# Mutating a minibinder against a Thorarchaeota DinB-like protein

The starting design was a 64-residue, four-helix minibinder lying across a DinB-like domain-containing protein from Candidatus Thorarchaeota. The target sequence may represent just one domain. All structures and effects on binding came from prediction rather than experiment.

Target: MSSEKRIIEQLIEQFESSWLMLRQSIENVPDDKWDVGIEVIDKPWAEVKGQNIWYFSERIFHIIQTVEFYSSDEPEVMKWGGRIGGIDWRKESPQITASRIKKDDMIAYLEETKMKLRNKLRTFTDDDMFETDGFSKWQPSRLAKFLYTMRHSMWHIGELSRTLREWDCERLEWQ

Starting binder: MTKLDRYLDKQLGKGSDYAKRSIAAANEGPDSLREMLEEVAEEAYGKDIIAYNAAIEALQLPFV

Predicted structure:
Amino acid sequence: MSSEKRIIEQLIEQFESSWLMLRQSIENVPDDKWDVGIEVIDKPWAEVKGQNIWYFSERIFHIIQTVEFYSSDEPEVMKWGGRIGGIDWRKESPQITASRIKKDDMIAYLEETKMKLRNKLRTFTDDDMFETDGFSKWQPSRLAKFLYTMRHSMWHIGELSRTLREWDCERLEWQ
Amino acid sequence: MTKLDRYLDKQLGKGSDYAKRSIAAANEGPDSLREMLEEVAEEAYGKDIIAYNAAIEALQLPFV
């Protein structure tokens, strides 16, 4: 590991350790719990379109999609969902992707996104990480952005971990 | 213009009122953006299916 990539390689290690736990959530959840609701959104706009329930599988999709979004150079032309297909938001079924993604396809999406993130991070030096890439106002540097994204991943992995415990399913092991 | 601004502008309609409001909210932070996208979804429902669907998809932004 070169001295110019010490921050990058540690960030990659932490991301991949976190996403080993995310992968465990896919592997540990029983098939009949994959599309069980874990959060209810009590908002009028959500109830009318059936968007008022977040399913276990949708939370996993959300985590992966968020990394894909924040690692994109051109998010305005990005096709969400990686190789399992972009969402055509102009259609009348805006929230169907995650509930229709089988475990094997979700694992493929997870692994592809992990590999894309690793490869992208390795294009930078540690010095590059202290520079902005102009993504958002609340992410003033690449480092801030990717730390924000990792924090987001672990926040939701914690929810998945608690849900598995509440369901008396095989628990996540710390990685 | 940030990359997030370009995303919001395209998804909600380039130069539209919804896009401008959401970009302004994004400049204030992720919670402000989430609240604005929820307002856009509520306003657009039943009137502008494209804007509604765009707001719902954008609400998948991380912890806004």

The binder's N-terminus and helix 1 sat against two target loops, around Asp73 to Glu76 and Asp133 to Trp138. Helices 3 and 4 gathered around the target's Trp45, and the end of helix 4 reached its Tyr70 and His152.

Each mutant was built on, and compared with, the template, meaning the best design so far. Mutated residues are always the binder's.

## Glu57 to Gln

Glu57, in helix 4, packed against the target's Trp89. According to the prediction, Gln made the binder no better or worse at holding the target. It kept that contact, suggesting the charge mattered little.

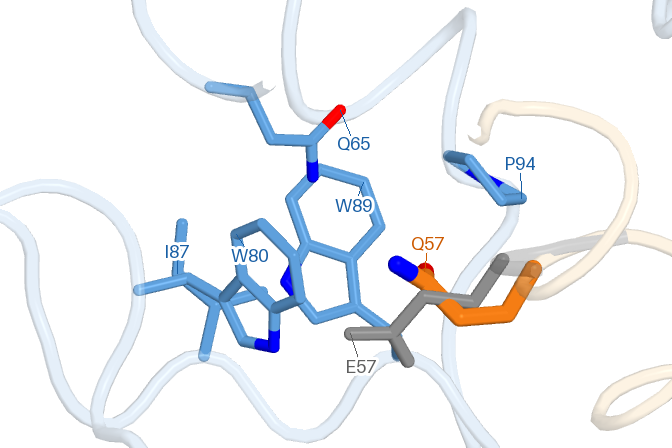
Glu57 to Gln near target Trp80 and Trp89, with the old side chain gray, the new one orange and target residues blue. In every panel, a dashed line is a polar contact in that particular model; the discussion ignores those that don't recur across predictions.

## Lys10 to Thr and Pro30 to Val

Lys10, in helix 1, touched the target's Glu76, and Pro30, in helix 3, rested on its Trp138. Together the mutations greatly weakened predicted affinity. The binder had no reliable placement, and neither change could be blamed individually.

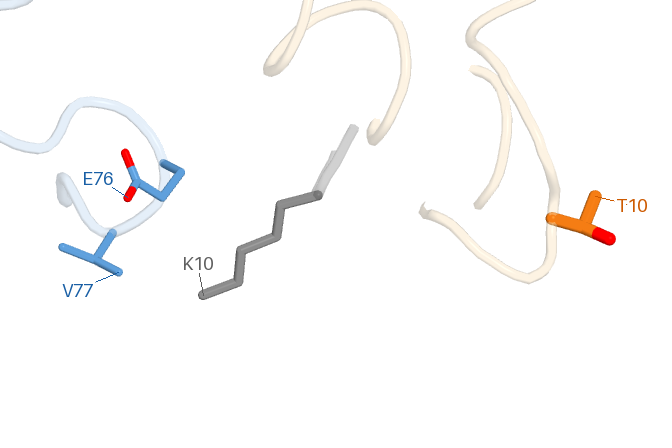
Lys10 to Thr by target Glu76 and Val77, with the mutant overlaid on the template's pose.

## Thr2 to Asn

Thr2, just before helix 1, lay against the target's Ser136 and Lys137. Computed binding for the Asn mutant was about level with the template. Asn touched the target's Phe135 instead, so either small polar residue seemed acceptable.

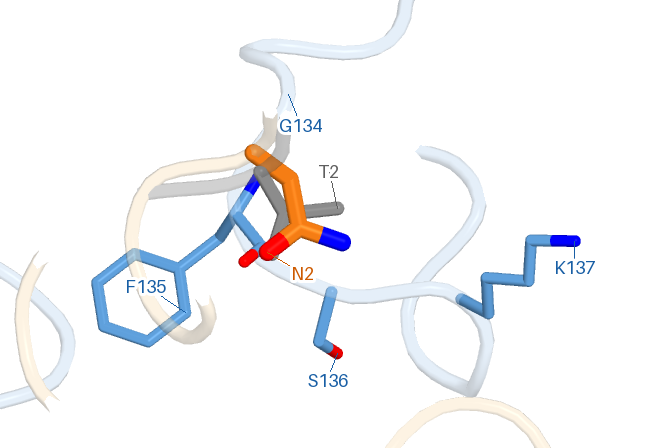
Thr2 to Asn beside target Gly134 to Lys137.

## Lys3 to Glu

Lys3, in helix 1, formed a salt bridge with the target's Asp73, hydrogen-bonded to its Asp133 backbone and packed on Pro75 and Phe135. Its own backbone paired with the target's Gly134 and Phe135. Against the template, Glu lowered predicted affinity sharply and left no dependable pose. A carboxylate near two aspartates was probably repelled.

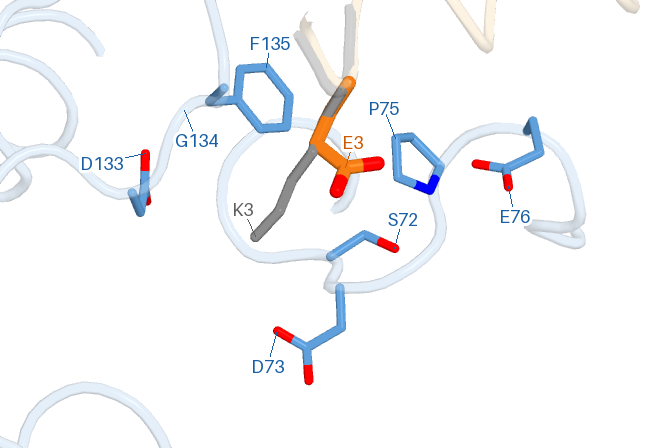
Lys3 to Glu near target Asp73, Asp133 and Phe135.

## Leu4 to Tyr

Leu4, in helix 1, packed on the target's Phe69, Ser136 and Trp138, with a backbone hydrogen bond to Phe135. When Tyr was introduced, modelled binding held steady. The ring kept those contacts and added packing on Phe135, so there was apparently room for it but little to gain.

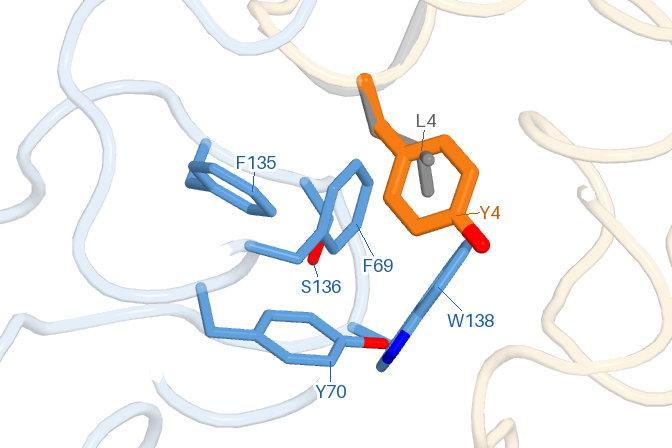
Leu4 to Tyr among target Phe69, Phe135 and Trp138.

## Lys10 to His

Lys10 leaned on the target's Glu76. With His in its place, the target was expected to be held about equally tightly. His stayed against Glu76 and hydrogen-bonded to its backbone, suggesting a full positive charge was unnecessary.

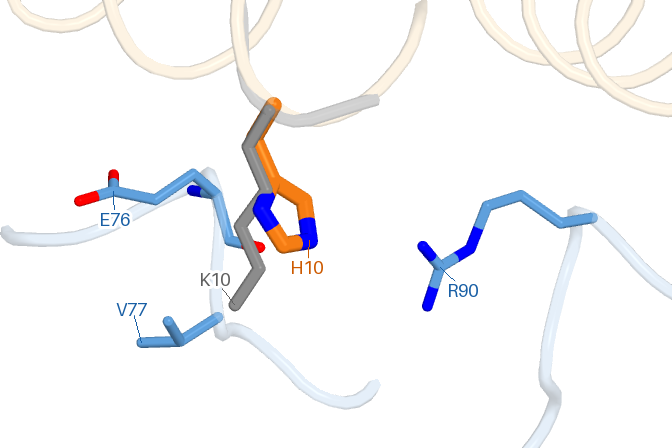
Lys10 to His near target Glu76, Val77 and Arg90.

## Lys3 to Arg and Lys10 to Arg

These lysines met the target's Asp73 and Glu76, respectively. The prediction made the double mutant far worse at holding the target, with no trustworthy pose. Both charges were preserved, so charge alone was evidently insufficient. The broader Arg may have fitted poorly at the closely surrounded position 3, but neither mutation was tested alone.

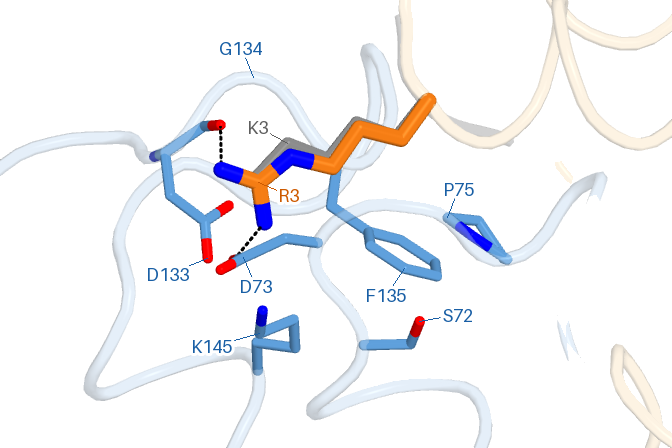
Lys3 to Arg near target Asp73, Asp133 and Phe135.

## Glu42 to Asp

Glu42, in helix 3, packed on the target's Trp45. Shortening it to Asp left predicted affinity about as it was. Asp only grazed the ring, and the binder's Ala41 lost contact with it too, so the acidic side chain had probably contributed little.

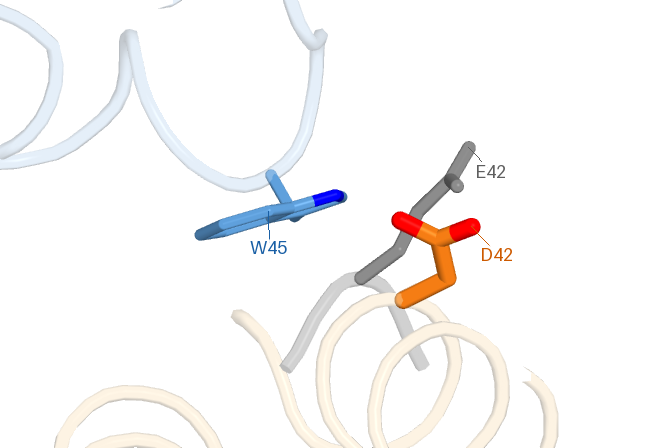
Glu42 to Asp next to target Trp45.

## Pro30 to Tyr and Ala41 to Ser

In helix 3, Pro30 touched the target's Trp138 and Ala41 its Trp45. The computed result was a large loss relative to the template, and no convincing pose emerged. Both mutants that replaced Pro30 had fared badly, hinting that its compact, rigid ring mattered, though each carried a second mutation.

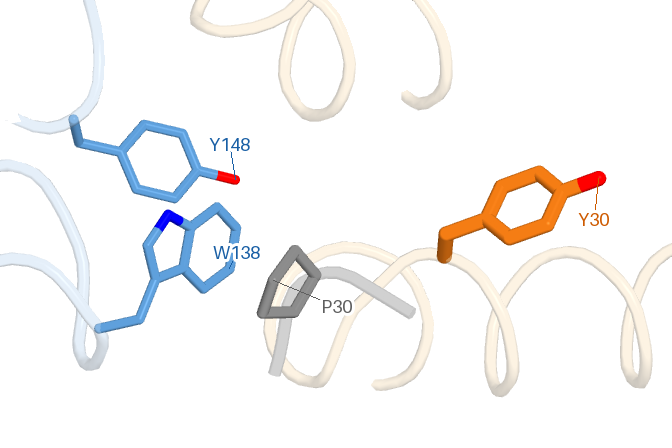
Pro30 to Tyr near target Trp138 and Tyr148, with the mutant overlaid on the template's pose.

## Ile56 to Ala and Glu57 to Gln

These helix 4 neighbors packed on the target's Trp45 and Trp89, respectively. The pair dropped predicted affinity far below the template's, leaving the placement uncertain. Since Gln57 alone had been neutral, Ala56 was the likelier cause, perhaps by removing hydrophobic bulk that supported the interface or the binder's own packing.

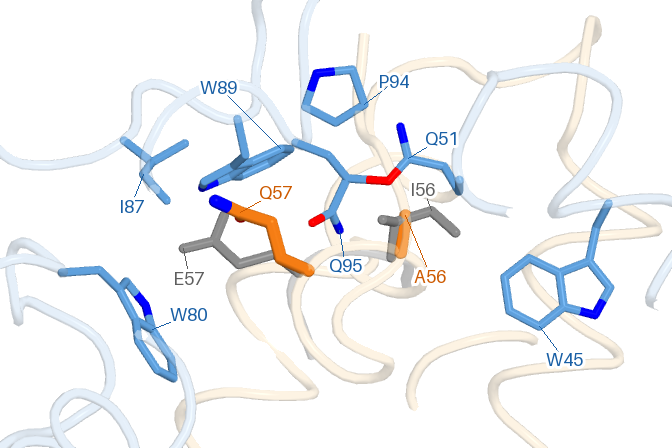
Ile56 to Ala and Glu57 to Gln near target Trp45, Trp89 and Pro94, overlaid on the template's pose.

## Leu59 to Ala

Leu59, in helix 4, also lay on the target's Trp45. With Ala introduced, modelled binding scarcely moved. Ala made no consistent target contact, while the binder's Ile50 reached target Arg90 and its Glu57 hydrogen-bonded to target Gln65. Either these compensated or Leu59 was peripheral.

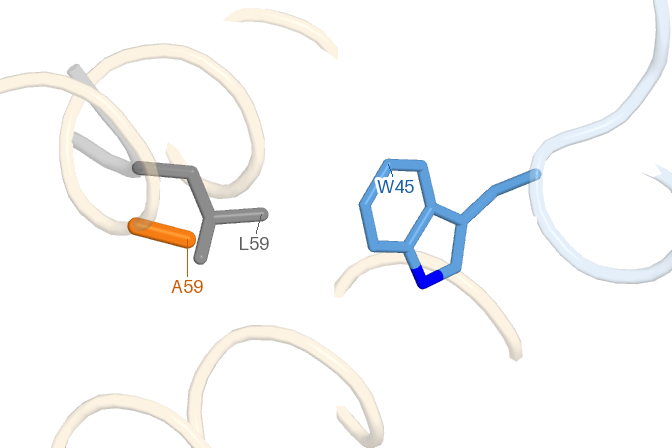
Leu59 to Ala beside target Trp45.

## Tyr52 to Asn and Gln60 to Met

In helix 4, Tyr52 hydrogen-bonded to the target's Trp45 backbone, while Gln60 packed on its Trp54 and bonded to His62 through the binder's backbone. The mutant was expected to hold the target about as tightly as the template did. Neither new residue kept a stable contact, and the pose shifted, taking Ile56 off Trp45. New backbone hydrogen bonds from the binder's C-terminal end to target Tyr70, His152 and His156 may have offset the losses.

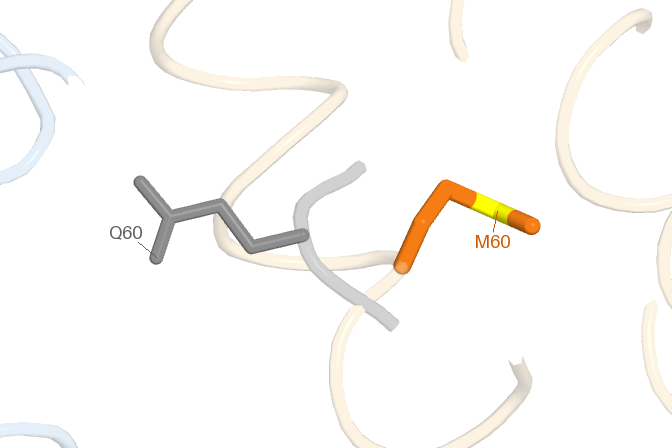
Gln60 to Met, with the old binder overlaid on the new pose and no target residue close enough to draw.

## Lys3 to Tyr

Lys3 combined packing and backbone pairing with its salt bridge to the target's Asp73. According to the prediction, Tyr made the binder worse at holding the target. The packing and pairing survived, but the salt bridge and the hydrogen bond to target Asp133 disappeared. Alongside the Glu and Arg mutants, this suggested that the site suited a slim, positively charged side chain.

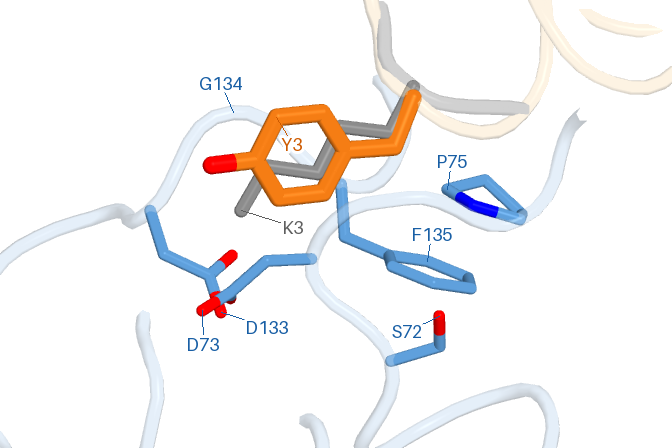
Lys3 to Tyr near target Asp73, Pro75 and Asp133.

## Glu42 to Leu and Glu57 to Gln

Glu42 rested on the target's Trp45, and Glu57 on its Trp89. The combination improved predicted affinity and became the template. Leu42 packed on the target's Pro44 as well as Trp45, while Gln57 kept Trp89 and added packing and a hydrogen bond with Trp80. A nonpolar side chain plausibly suited the Pro44 and Trp45 rings better than an acid. Gln57 alone had made no difference, pointing to Leu42 or the pairing, but Leu42 was never tested separately.

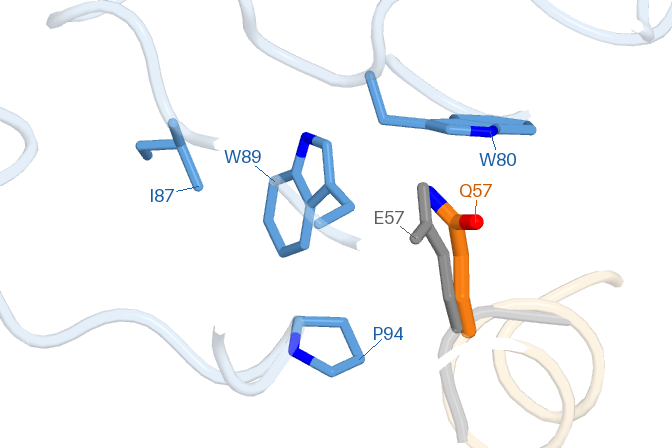
Glu57 to Gln among target Trp80, Ile87, Trp89 and Pro94.

## Pro62 to Asn

In the new template, Pro62 at the end of helix 4 packed on the target's Thr66, Tyr70 and His152, and its backbone hydrogen-bonded to Tyr70 and Tyr148. Computed binding for the Asn mutant showed a gain, so it became the template, carrying Leu42 and Gln57 along.

Asn62 retained only a hydrogen bond to Tyr70, and Leu42 came off Trp45. However, the binder's Val64 now packed on target Trp54, with backbone hydrogen bonds to His62 and His152. Removing proline's constraint may have let the tail settle there.

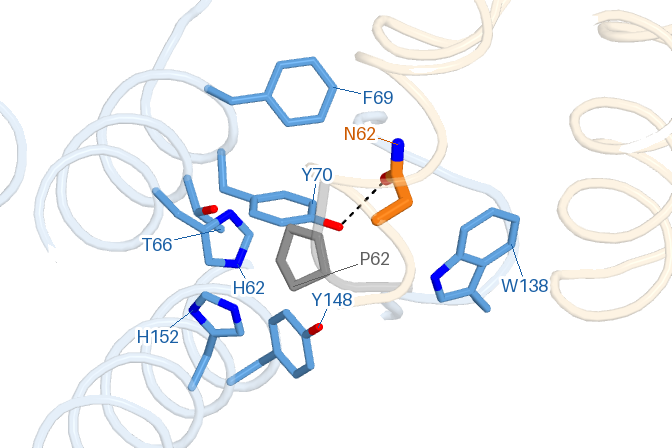
Pro62 to Asn near target Thr66, Tyr70, Tyr148 and His152.

## Tyr45 to Lys

The binder's Tyr45, in the loop before helix 4, packed on the target's Val48. Lys kept predicted affinity near the template's level. It only brushed Val48, which the binder's Glu38 now touched instead of Trp45, suggesting an adaptable edge of the interface.

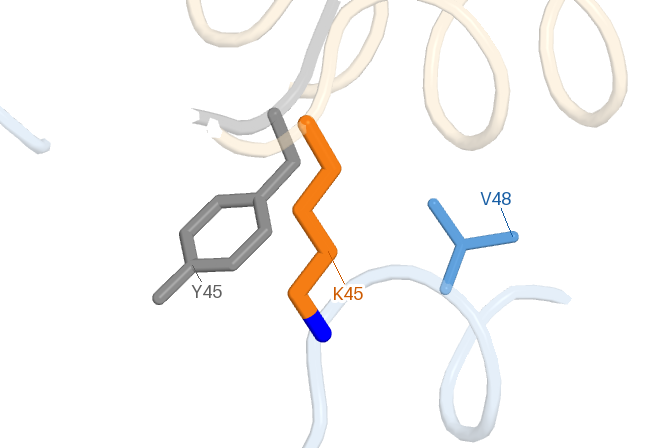
Tyr45 to Lys beside target Val48.

## Tyr7 to Arg

Tyr7, in helix 1, packed on the target's Phe69, Pro75, Glu76 and Trp80. When Arg was introduced, modelled binding declined steeply. Arg kept most of those neighbors and hydrogen-bonded to the Pro75 backbone, but lost Trp80. A flexible, charged chain was probably a poor substitute for a ring in this largely aromatic patch, even with Glu76 nearby.

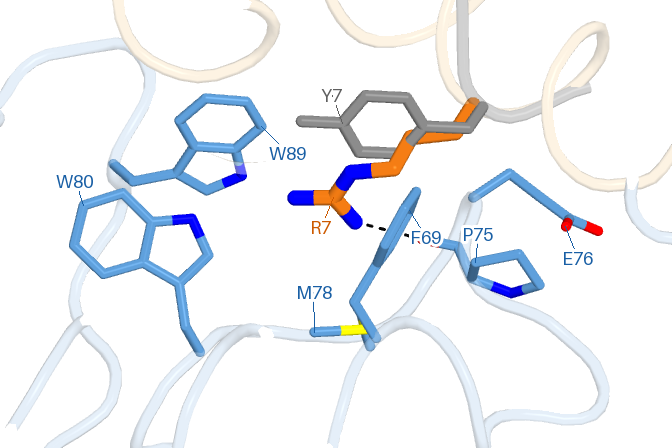
Tyr7 to Arg among target Phe69, Pro75, Glu76 and Trp80.

## What the target wants

The best design carried Glu42 to Leu, Glu57 to Gln and Pro62 to Asn. Its predicted binding was far better than the starting design's, with a confidently modelled interface.

Final binder: MTKLDRYLDKQLGKGSDYAKRSIAAANEGPDSLREMLEEVALEAYGKDIIAYNAAIQALQLNFV

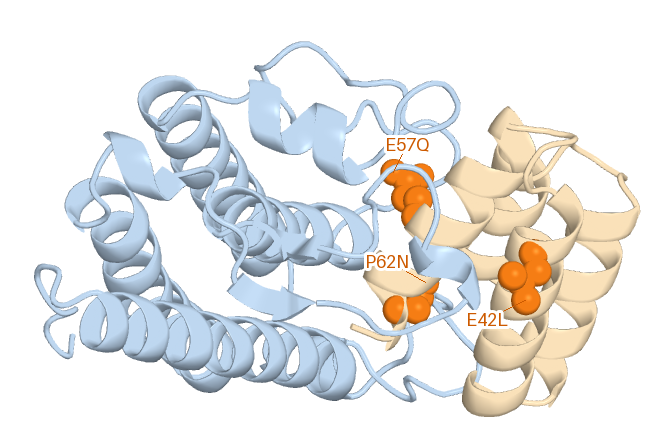
The final complex, with the target pale blue, the binder pale orange and the mutated side chains as orange spheres.

The predictions favored keeping two anchors in helix 1: Lys3, facing the target's Asp73 and Asp133, and the aromatic Tyr7, against its Phe69 and Trp80. With less certainty, they favored Pro30 at the target's Trp138 and a bulky hydrophobic residue such as Ile56 at its Trp45.

The predicted gains came from nonpolar Leu42 near the target's Pro44, paired with neutral Gln57 at Trp89, and from Asn62, with the binder's tail reaching the target's histidines. Binder positions 2, 4, 10, 45 and 59 each tolerated a single substitution, and 52 and 60 tolerated a joint one.

The predictions argued most clearly against an acid or aromatic ring at binder position 3 and Arg at position 7. They also counseled caution with Arg at 3, replacing Pro30 or shrinking Ile56, although those changes were seen only in double mutants.